Scientist: What is the starting design, and how does it sit? The target is a DUF951 domain-containing protein: MPMNLFVGDRVTLKKPHPCGSKQFTILRTGADFRIKCDGCGHEVWIPRPNLEKRIRQVTPGPNAPTQQPSQEESS

The binder is an antibody Fv, numbered sequentially along each chain: VH: QVQLVQSGAEVKKPGSSVKVSCKASGYVTRNIVFSWVRQAPGQGLEWIGGIFLGNIYTNYNAKFQGRVTITVDKSTTTAYMELSSLRSEDTAVYFCARIADLGLYYVLDVWGQGTTVTVSS VL: DIQMTQSPSSLSASVGDRVTITCKASQSIDDELAWYQQKPGKAPKFLIYAASILQSGVPDRFSGSGSGTDFTLTISSLQPEDFATYFCQQDYSWPLTFGQGTKLEIK

Folding the sequences together gives this model.
Amino acid sequence: MPMNLFVGDRVTLKKPHPCGSKQFTILRTGADFRIKCDGCGHEVWIPRPNLEKRIRQVTPGPNAPTQQPSQEESS
Amino acid sequence: QVQLVQSGAEVKKPGSSVKVSCKASGYVTRNIVFSWVRQAPGQGLEWIGGIFLGNIYTNYNAKFQGRVTITVDKSTTTAYMELSSLRSEDTAVYFCARIADLGLYYVLDVWGQGTTVTVSS
Amino acid sequence: DIQMTQSPSSLSASVGDRVTITCKASQSIDDELAWYQQKPGKAPKFLIYAASILQSGVPDRFSGSGSGTDFTLTISSLQPEDFATYFCQQDYSWPLTFGQGTKLEIK
């Protein structure tokens, strides 16, 4: 089953990017993801199944349902 | 295309140090990751460590930590590997290589020609 | 460190043969496996990543398969230029580690 991942979520991955960071920010979701290394800003494309199996932790971002209740009048 | 060109062969005595260079040319990005891999005569491949150009982050195989220093010159896009306290078992061909930009797969897609280091008395 | 073990250490084959080389990881590495070809006196040449994805320019007679701990490289119809030593490499965790190699010789 696909994970509930949203643009702006941060993921901690099990192996670090070559810059030393394990933290990535999701920029684009779908069958394929675009993610950004938080240590160096390098963006990578990765298929959803490959990303999901590498995730150790998800830190919900502003677009995740539990952190951002409905606000019909703003943003 | 990226090409990696290494410095020439070295003959060294035990206890000394060697410094091998690896110059990247062609289409080289600020995100290049240099790796160093060695191969003793008739043997397999052994990853030594690497350096990410973007933030000058080094990652060493623990087997070599304490004896190896990997550096880079950003202005010339040249990586260096210095191995100290040389022993005869350090005799090998030393390769530099680039980690490919293939998402989160860390594979070595471009290789230098290799530098033969011979350690003998 | 993840140990990679190849089988066989060497084999002899004829042009046109189908050849299979195996690589076993000491723990699950998902699909995080690459294959390289090396000819004497030369640097290794990258062939396959993610266990099965061919690098651009690699002939389609090469294929890779497997996941978890057991992986194979197959050459469907051996050509004269394929006689070389082949290495697997895991990129699941640092340090990167290689199998000991499989030497493919002409019979």

Colleague: Every structure and binding outcome here is computed, not measured. VH Phe52, Asn55 and Tyr57 gather around the target loop bearing Cys19, while VH Leu104 lies against target Phe24, Val44, Ile46 and Arg54. Acidic VL residues form salt bridges with the target's basic patch of Lys14, Lys15, Lys53 and Arg54.

Scientist: What happens with VL E32D and Y92A?

Colleague: VL Glu32 pairs with target Lys15 and Arg54, and VL Tyr92 grazes Lys14 and Lys15. Predicted affinity is about the same, so the starting design stays. The shorter aspartate keeps those salt bridges, and the tyrosine probably had little to lose.

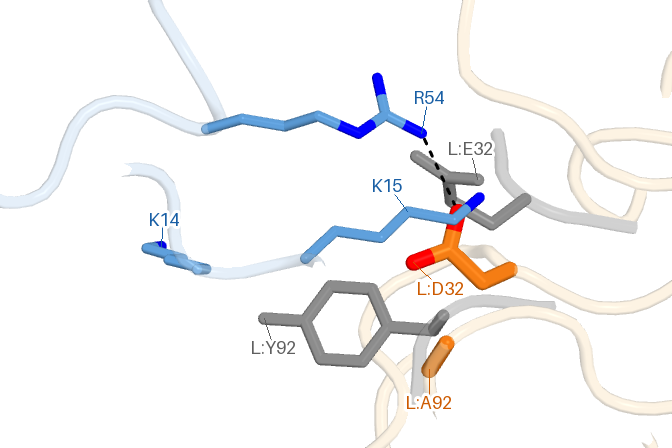
VL E32D and Y92A with target Lys14, Lys15 and Arg54, with old side chains gray, new ones orange and target residues blue. Only one of the repeated predictions is pictured each time, with dashes for its possible hydrogen bonds; the text counts only contacts that most of the models share.

Scientist: And VL Y92R with W94L?

Colleague: VL Tyr92 skims the target lysines, while VL Trp94 rests on target Pro16. Computed binding is essentially unchanged, and neither mutation is kept. Arginine remains peripheral, leucine meets target Pro18, and several VH contacts rearrange, so a shifted pose may compensate for the missing ring.

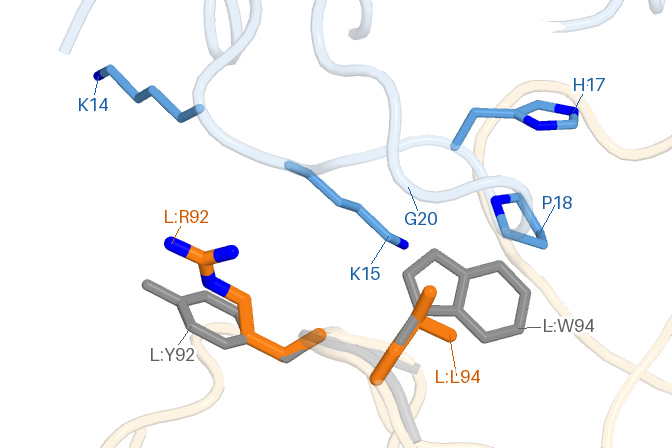
VL W94L and Y92R near target Lys14, Lys15 and Pro18, with the old binder laid onto the new pose.

Scientist: What about VH N31F and V33T?

Colleague: In CDR-H1, Asn31 hydrogen-bonds to target His42, and Val33 touches target Pro18. The pair is predicted to strengthen binding and becomes the best design so far. Phenylalanine covers target Cys40, Gly41 and His42, and threonine still touches Pro18, although VH Tyr105 leaves target Arg54. The ring's broader coverage is a plausible reason, but neither mutation is tested alone.

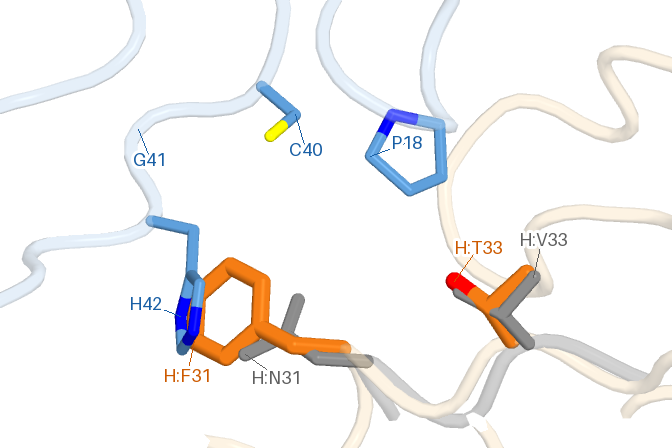
VH N31F and V33T with target Pro18, Cys40, Gly41 and His42.

Scientist: From there, how do VH F31M and Y105F fare?

Colleague: VH Phe31 spans target Cys40 to His42, and VH Tyr105 now hydrogen-bonds to target Asn50. Computed binding goes down. Methionine reaches only His42, while Phe105, lacking a hydroxyl, trades the hydrogen bond for contact with target Arg54. Either loss could matter.

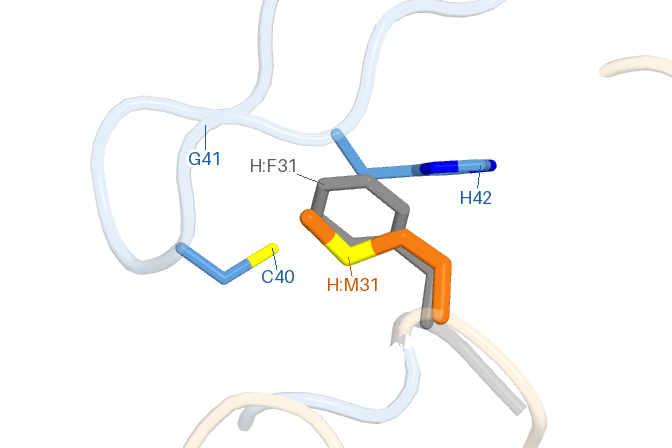
VH F31M with target Cys40, Gly41 and His42.

Scientist: What do VH I32L and Y106D do?

Colleague: VH Ile32 has no consistent target contact, and Tyr106 in CDR-H3 lies against target Lys15 and Pro18. The modelled interface improves, so both mutations carry forward. Leu32 still makes no lasting contact, but Asp106 forms a salt bridge with Lys15, which loses its bridges to VL Glu32 and Asp91 and its bond to the VH Leu104 backbone. VH Arg30 gains a hydrogen bond to the target Cys40 backbone, and VL Trp94 reaches Lys15. The lysine may prefer its new partner, though an indirect effect of leucine is also possible.

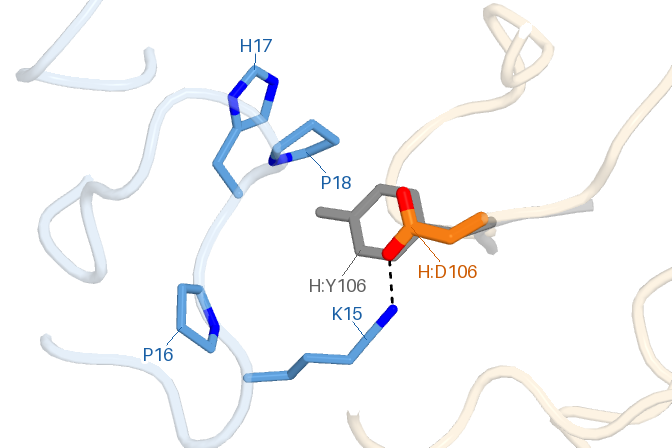
VH Y106D with target Lys15, Pro16, His17 and Pro18.

Scientist: Suppose the design takes VH T33I and VL W94T.

Colleague: VH Thr33 touches target Pro18. VL Trp94 lies over target Lys15 and Pro16 and hydrogen-bonds to the proline's backbone. Predicted affinity is far lower. Isoleucine still meets Pro18, but threonine at VL 94 loses hold of the target, suggesting that it is too small to replace the indole ring.

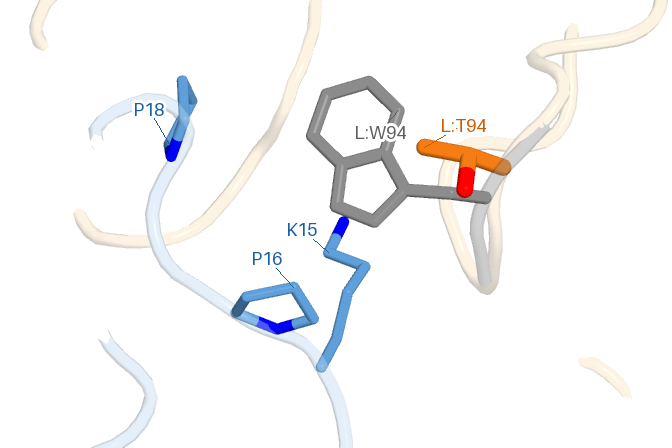
VL W94T with target Lys15, Pro16 and Pro18.

Scientist: How about VH F31Q with F52W?

Colleague: VH Phe31 covers target Cys40 to His42, and Phe52 in CDR-H2 nestles against target His17, Pro18, Cys19 and Cys40. This design is strongly disfavored by the calculation. Glutamine only brushes His42, and tryptophan retains just Pro18. VH Arg30 and Asn55 also lose their hydrogen bonds to the target backbone. Both phenylalanines seem to fit this surface better than their replacements.

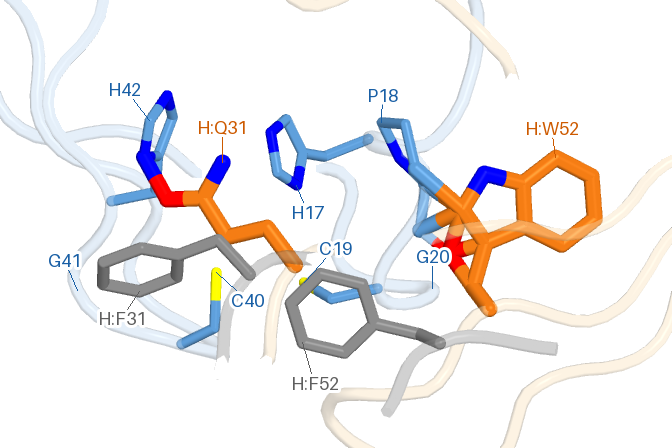
VH F52W and F31Q with target His17 to Gly20 and Cys40 to His42.

Scientist: And VH R30K with N55Y?

Colleague: VH Arg30 and Asn55 hydrogen-bond to the target backbone at Cys40 and Cys19, respectively. The mutations are predicted to weaken binding. Lysine makes no stable contact. Tyrosine keeps the Cys19 bond and adds contact with target Gly39 and Cys40, but VH Phe52 comes away from target His17 and Pro18. The extra bulk may gain surface at a neighbor's expense.

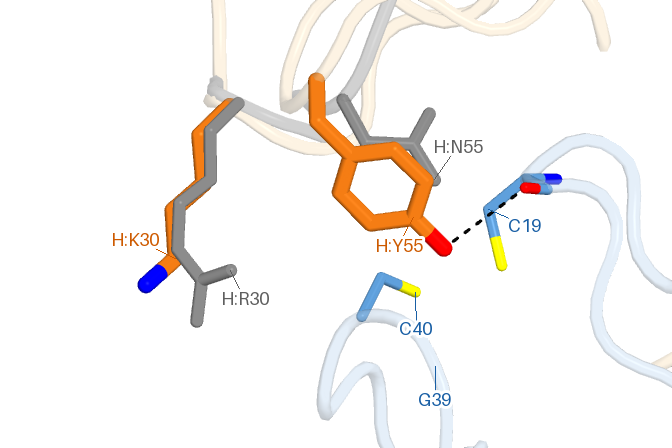
VH N55Y and R30K with target Cys19, Gly39 and Cys40.

Scientist: What comes of VH Y57T and VL Y92A?

Colleague: VH Tyr57 lies along target Cys19 and Gly20, and VL Tyr92 just reaches target Lys14 and Lys15. Predicted affinity is lower. Threonine hydrogen-bonds to the Cys19 backbone but gives up Gly20, and VH Asp101 loses a hydrogen bond to target His42. Since Y92A appeared earlier in a neutral pair, Y57T is the likelier cause.

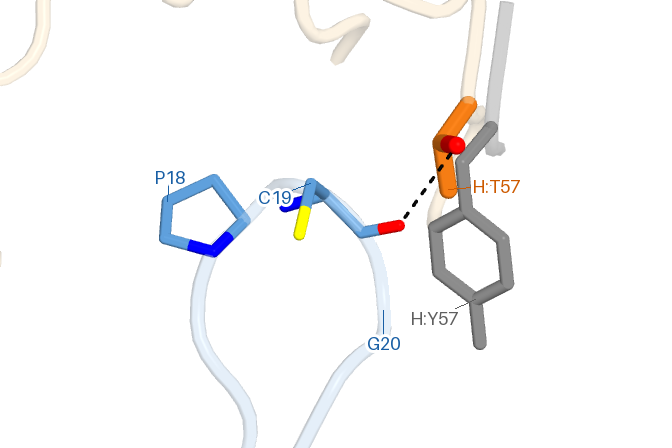
VH Y57T with target Pro18, Cys19 and Gly20.

Scientist: What about VH G103Y and VL E32Y?

Colleague: VH Gly103 sits lightly by target Val44 and Trp45, and VL Glu32 forms a salt bridge with target Arg54. Computed binding drops sharply. Tyr103 contacts target Trp45, Ile46 and Pro47, while Tyr32 touches and hydrogen-bonds to Arg54. Added contact does not explain the drop. Losing an acid at the basic patch might, as might straining CDR-H3 with a large ring.

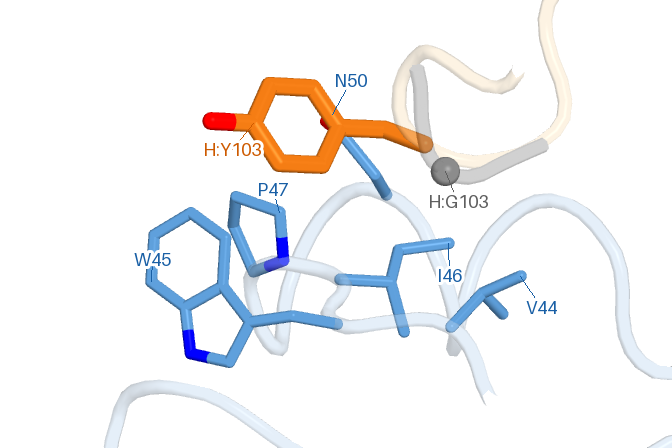
VH G103Y with target Val44 to Pro47 and Asn50.

Scientist: How does VH F31H with D106Y compare?

Colleague: VH Phe31 covers target Cys40 to His42, and VH Asp106 pairs with target Lys15. The modelled interface deteriorates. Histidine touches only His42. The restored tyrosine returns to target Lys15 and Pro18, and the lysine regains its earlier partners. The smaller ring at 31 or the missing acid at 106 could be responsible.

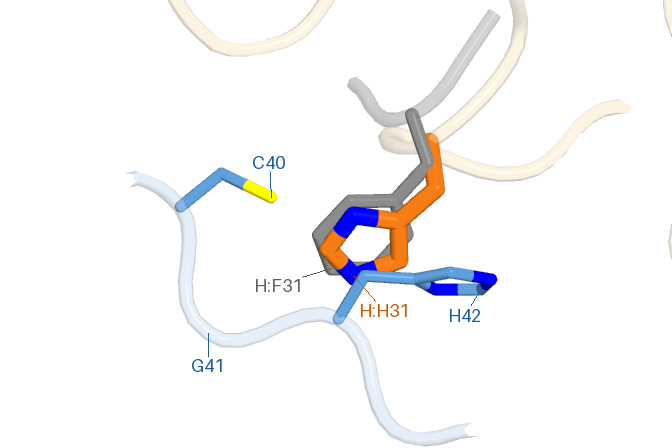
VH F31H with target Cys40, Gly41 and His42.

Scientist: And VH F31G with that same D106Y?

Colleague: Again the old residues are the ring over target Cys40 to His42 and the acid on target Lys15. Here predicted affinity is much lower. Glycine hardly reaches His42, Tyr106 sits as before, and VH Arg30 loses its bond to Cys40. This design differs from the preceding one only at VH 31, so the steeper fall points to glycine, probably through lost surface or a looser loop.

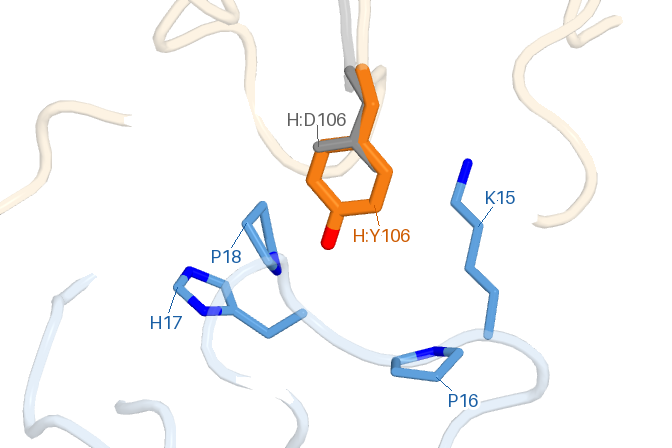
VH D106Y with target Lys15, Pro16, His17 and Pro18.

Scientist: What happens with VH N55P and D101S?

Colleague: VH Asn55 hydrogen-bonds to the target Cys19 backbone, and VH Asp101 to target His42. The calculation disfavors the pair. Proline, which cannot donate a hydrogen bond, touches target Cys40 instead, and serine finds no steady partner. The lost polar contacts are a likely reason.

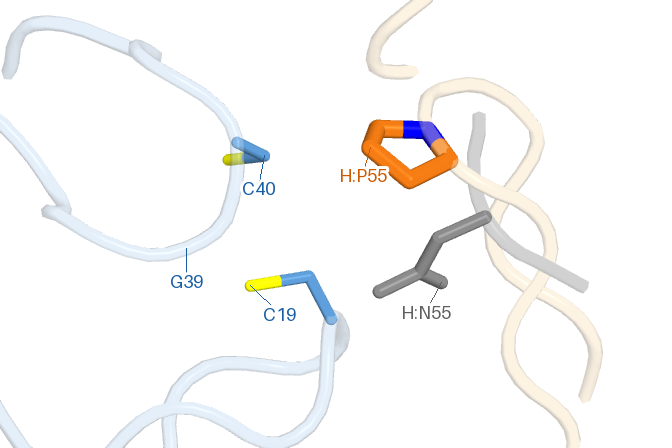
VH N55P with target Cys19, Gly39 and Cys40.

Scientist: Then VH F31W and N55D?

Colleague: VH Phe31 rests on target Cys40 to His42, and VH Asn55 bonds to target Cys19. These mutations are predicted to weaken binding greatly. Tryptophan keeps the coverage and adds a hydrogen bond to the Cys40 backbone, but aspartate loses Cys19, and VH Phe52 leaves target His17. Replacing a hydrogen-bond donor with a carboxylate may be the problem, though tryptophan's bulk could contribute.

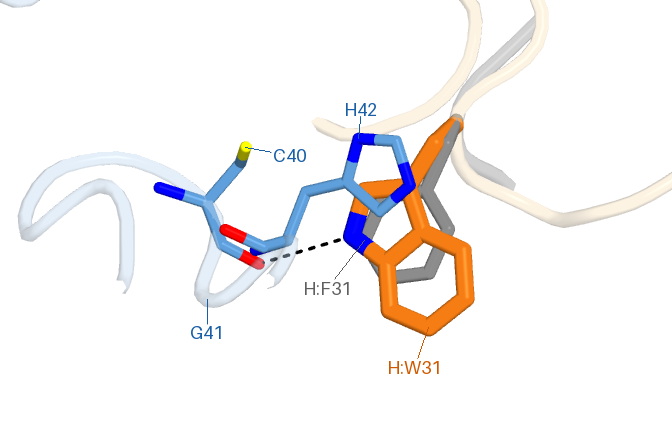
VH F31W with target Cys40, Gly41 and His42.

Scientist: How do VH F52W and VL W94Q fare?

Colleague: VH Phe52 meets target His17 to Cys19 and Cys40, while VL Trp94 holds target Lys15 and Pro16. The modelled interface deteriorates badly. Trp52 keeps only the cysteines, Gln94 has no persistent contact, and VH Asn55 loses its Cys19 bond. That bond disappears in both designs with Trp52, suggesting that the larger ring disturbs the fit of CDR-H2.

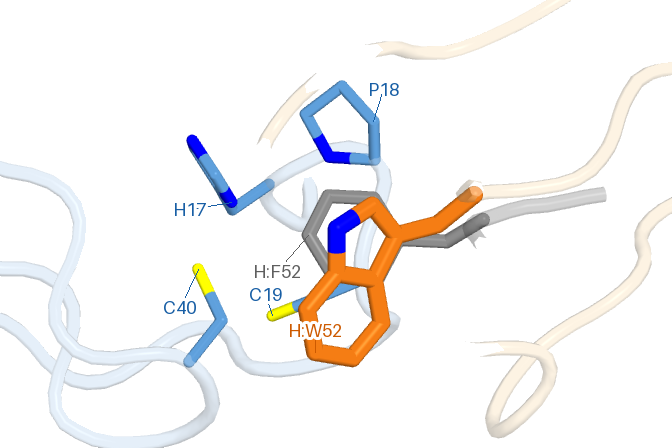
VH F52W with target His17, Pro18, Cys19 and Cys40.

Scientist: What about VH I99V and G103V?

Colleague: VH Ile99 touches target Pro18, and VH Gly103 grazes target Val44 and Trp45. Computed binding goes down steeply. Val99 falls short of the proline, Val103 meets target Ile46, and VL Trp94 loses its hydrogen bond to target Pro16. Either a gap at 99 or a branched side chain at 103 could be costly.

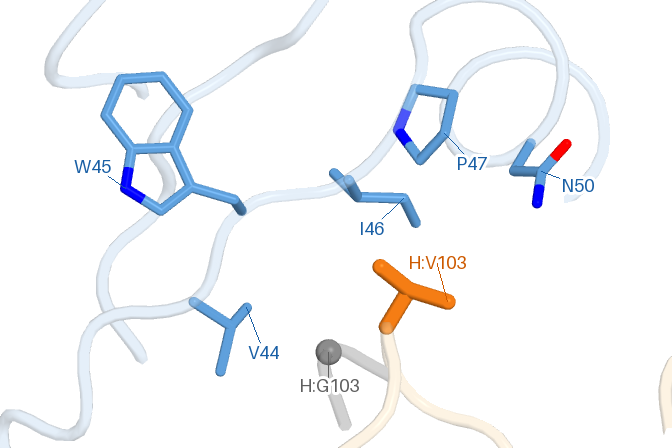
VH G103V with target Val44 to Pro47 and Asn50.

Scientist: And VH G103A with VL E32D?

Colleague: VH Gly103 skims target Val44 and Trp45, and VL Glu32 pairs with target Arg54. Predicted affinity is higher, and both mutations are kept. Alanine touches target Ile46, and its backbone hydrogen-bonds to target Asn50. Asp32 forms salt bridges with target Lys14, Lys53 and Arg54. The VH Leu104 backbone now bonds to Arg54, and VH Tyr105 leans on Asn50 while shifting its hydrogen bond to Lys53. A methyl group and a shorter acid may together settle the loops against the target helix. E32D was in a neutral pair earlier, but on a different background, so the credit cannot be divided.

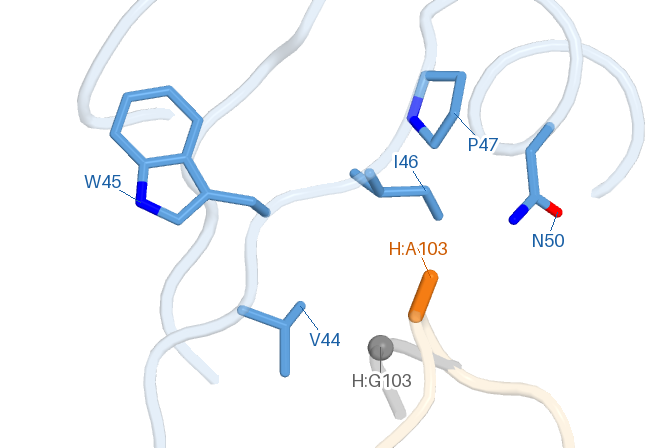
VH G103A with target Val44 to Pro47 and Asn50.

Scientist: Which design is best overall?

Colleague: That one, with VH N31F, I32L, V33T, G103A and Y106D plus VL E32D. Its predicted binding is far stronger than the starting design's, and its interface is modelled with confidence. Its sequence is: VH: QVQLVQSGAEVKKPGSSVKVSCKASGYVTRFLTFSWVRQAPGQGLEWIGGIFLGNIYTNYNAKFQGRVTITVDKSTTTAYMELSSLRSEDTAVYFCARIADLALYDVLDVWGQGTTVTVSS VL: DIQMTQSPSSLSASVGDRVTITCKASQSIDDDLAWYQQKPGKAPKFLIYAASILQSGVPDRFSGSGSGTDFTLTISSLQPEDFATYFCQQDYSWPLTFGQGTKLEIK

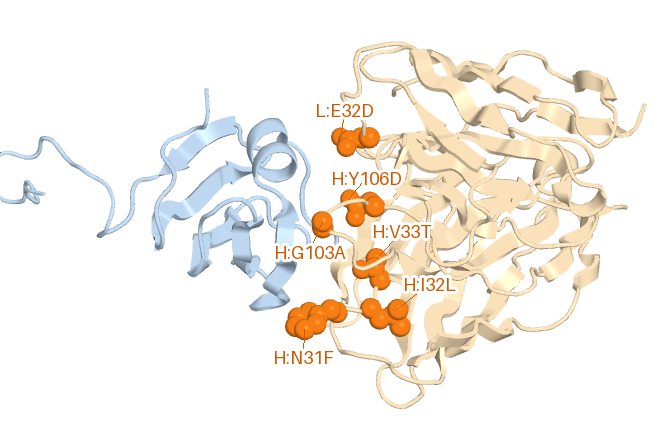
The whole final complex, with the target pale blue, the binder pale orange and side chains that differ from the start as orange spheres.

Scientist: So what does this target want from a binder?

Colleague: The mutations come in pairs, so preferences at single positions are mostly inferred. Over the target's Lys15 to Gly20 loop and its Cys40 to His42 stretch, the predictions favor well-fitted aromatic rings: VH Phe31, Phe52 and Tyr57 and VL Trp94. They also favor hydrogen bonds from VH Arg30, Asn55 and Asp101, with VH Thr33 and Ile99 beside target Pro18. Near target Ile46, they favor a small alanine at VH 103 next to hydrophobic Leu104, and at the basic patch, aspartates at VH 106 and VL 32.

The calculation disfavors designs with smaller or more polar residues at VH 31, tryptophan at VH 52, threonine at VH 57, valine or tyrosine at VH 103, threonine or glutamine at VL 94, or tyrosine at VL 32, as well as those replacing VH Asn55. Avoid adding bulk at the expense of a salt bridge, a backbone hydrogen bond or a neighboring ring's fit.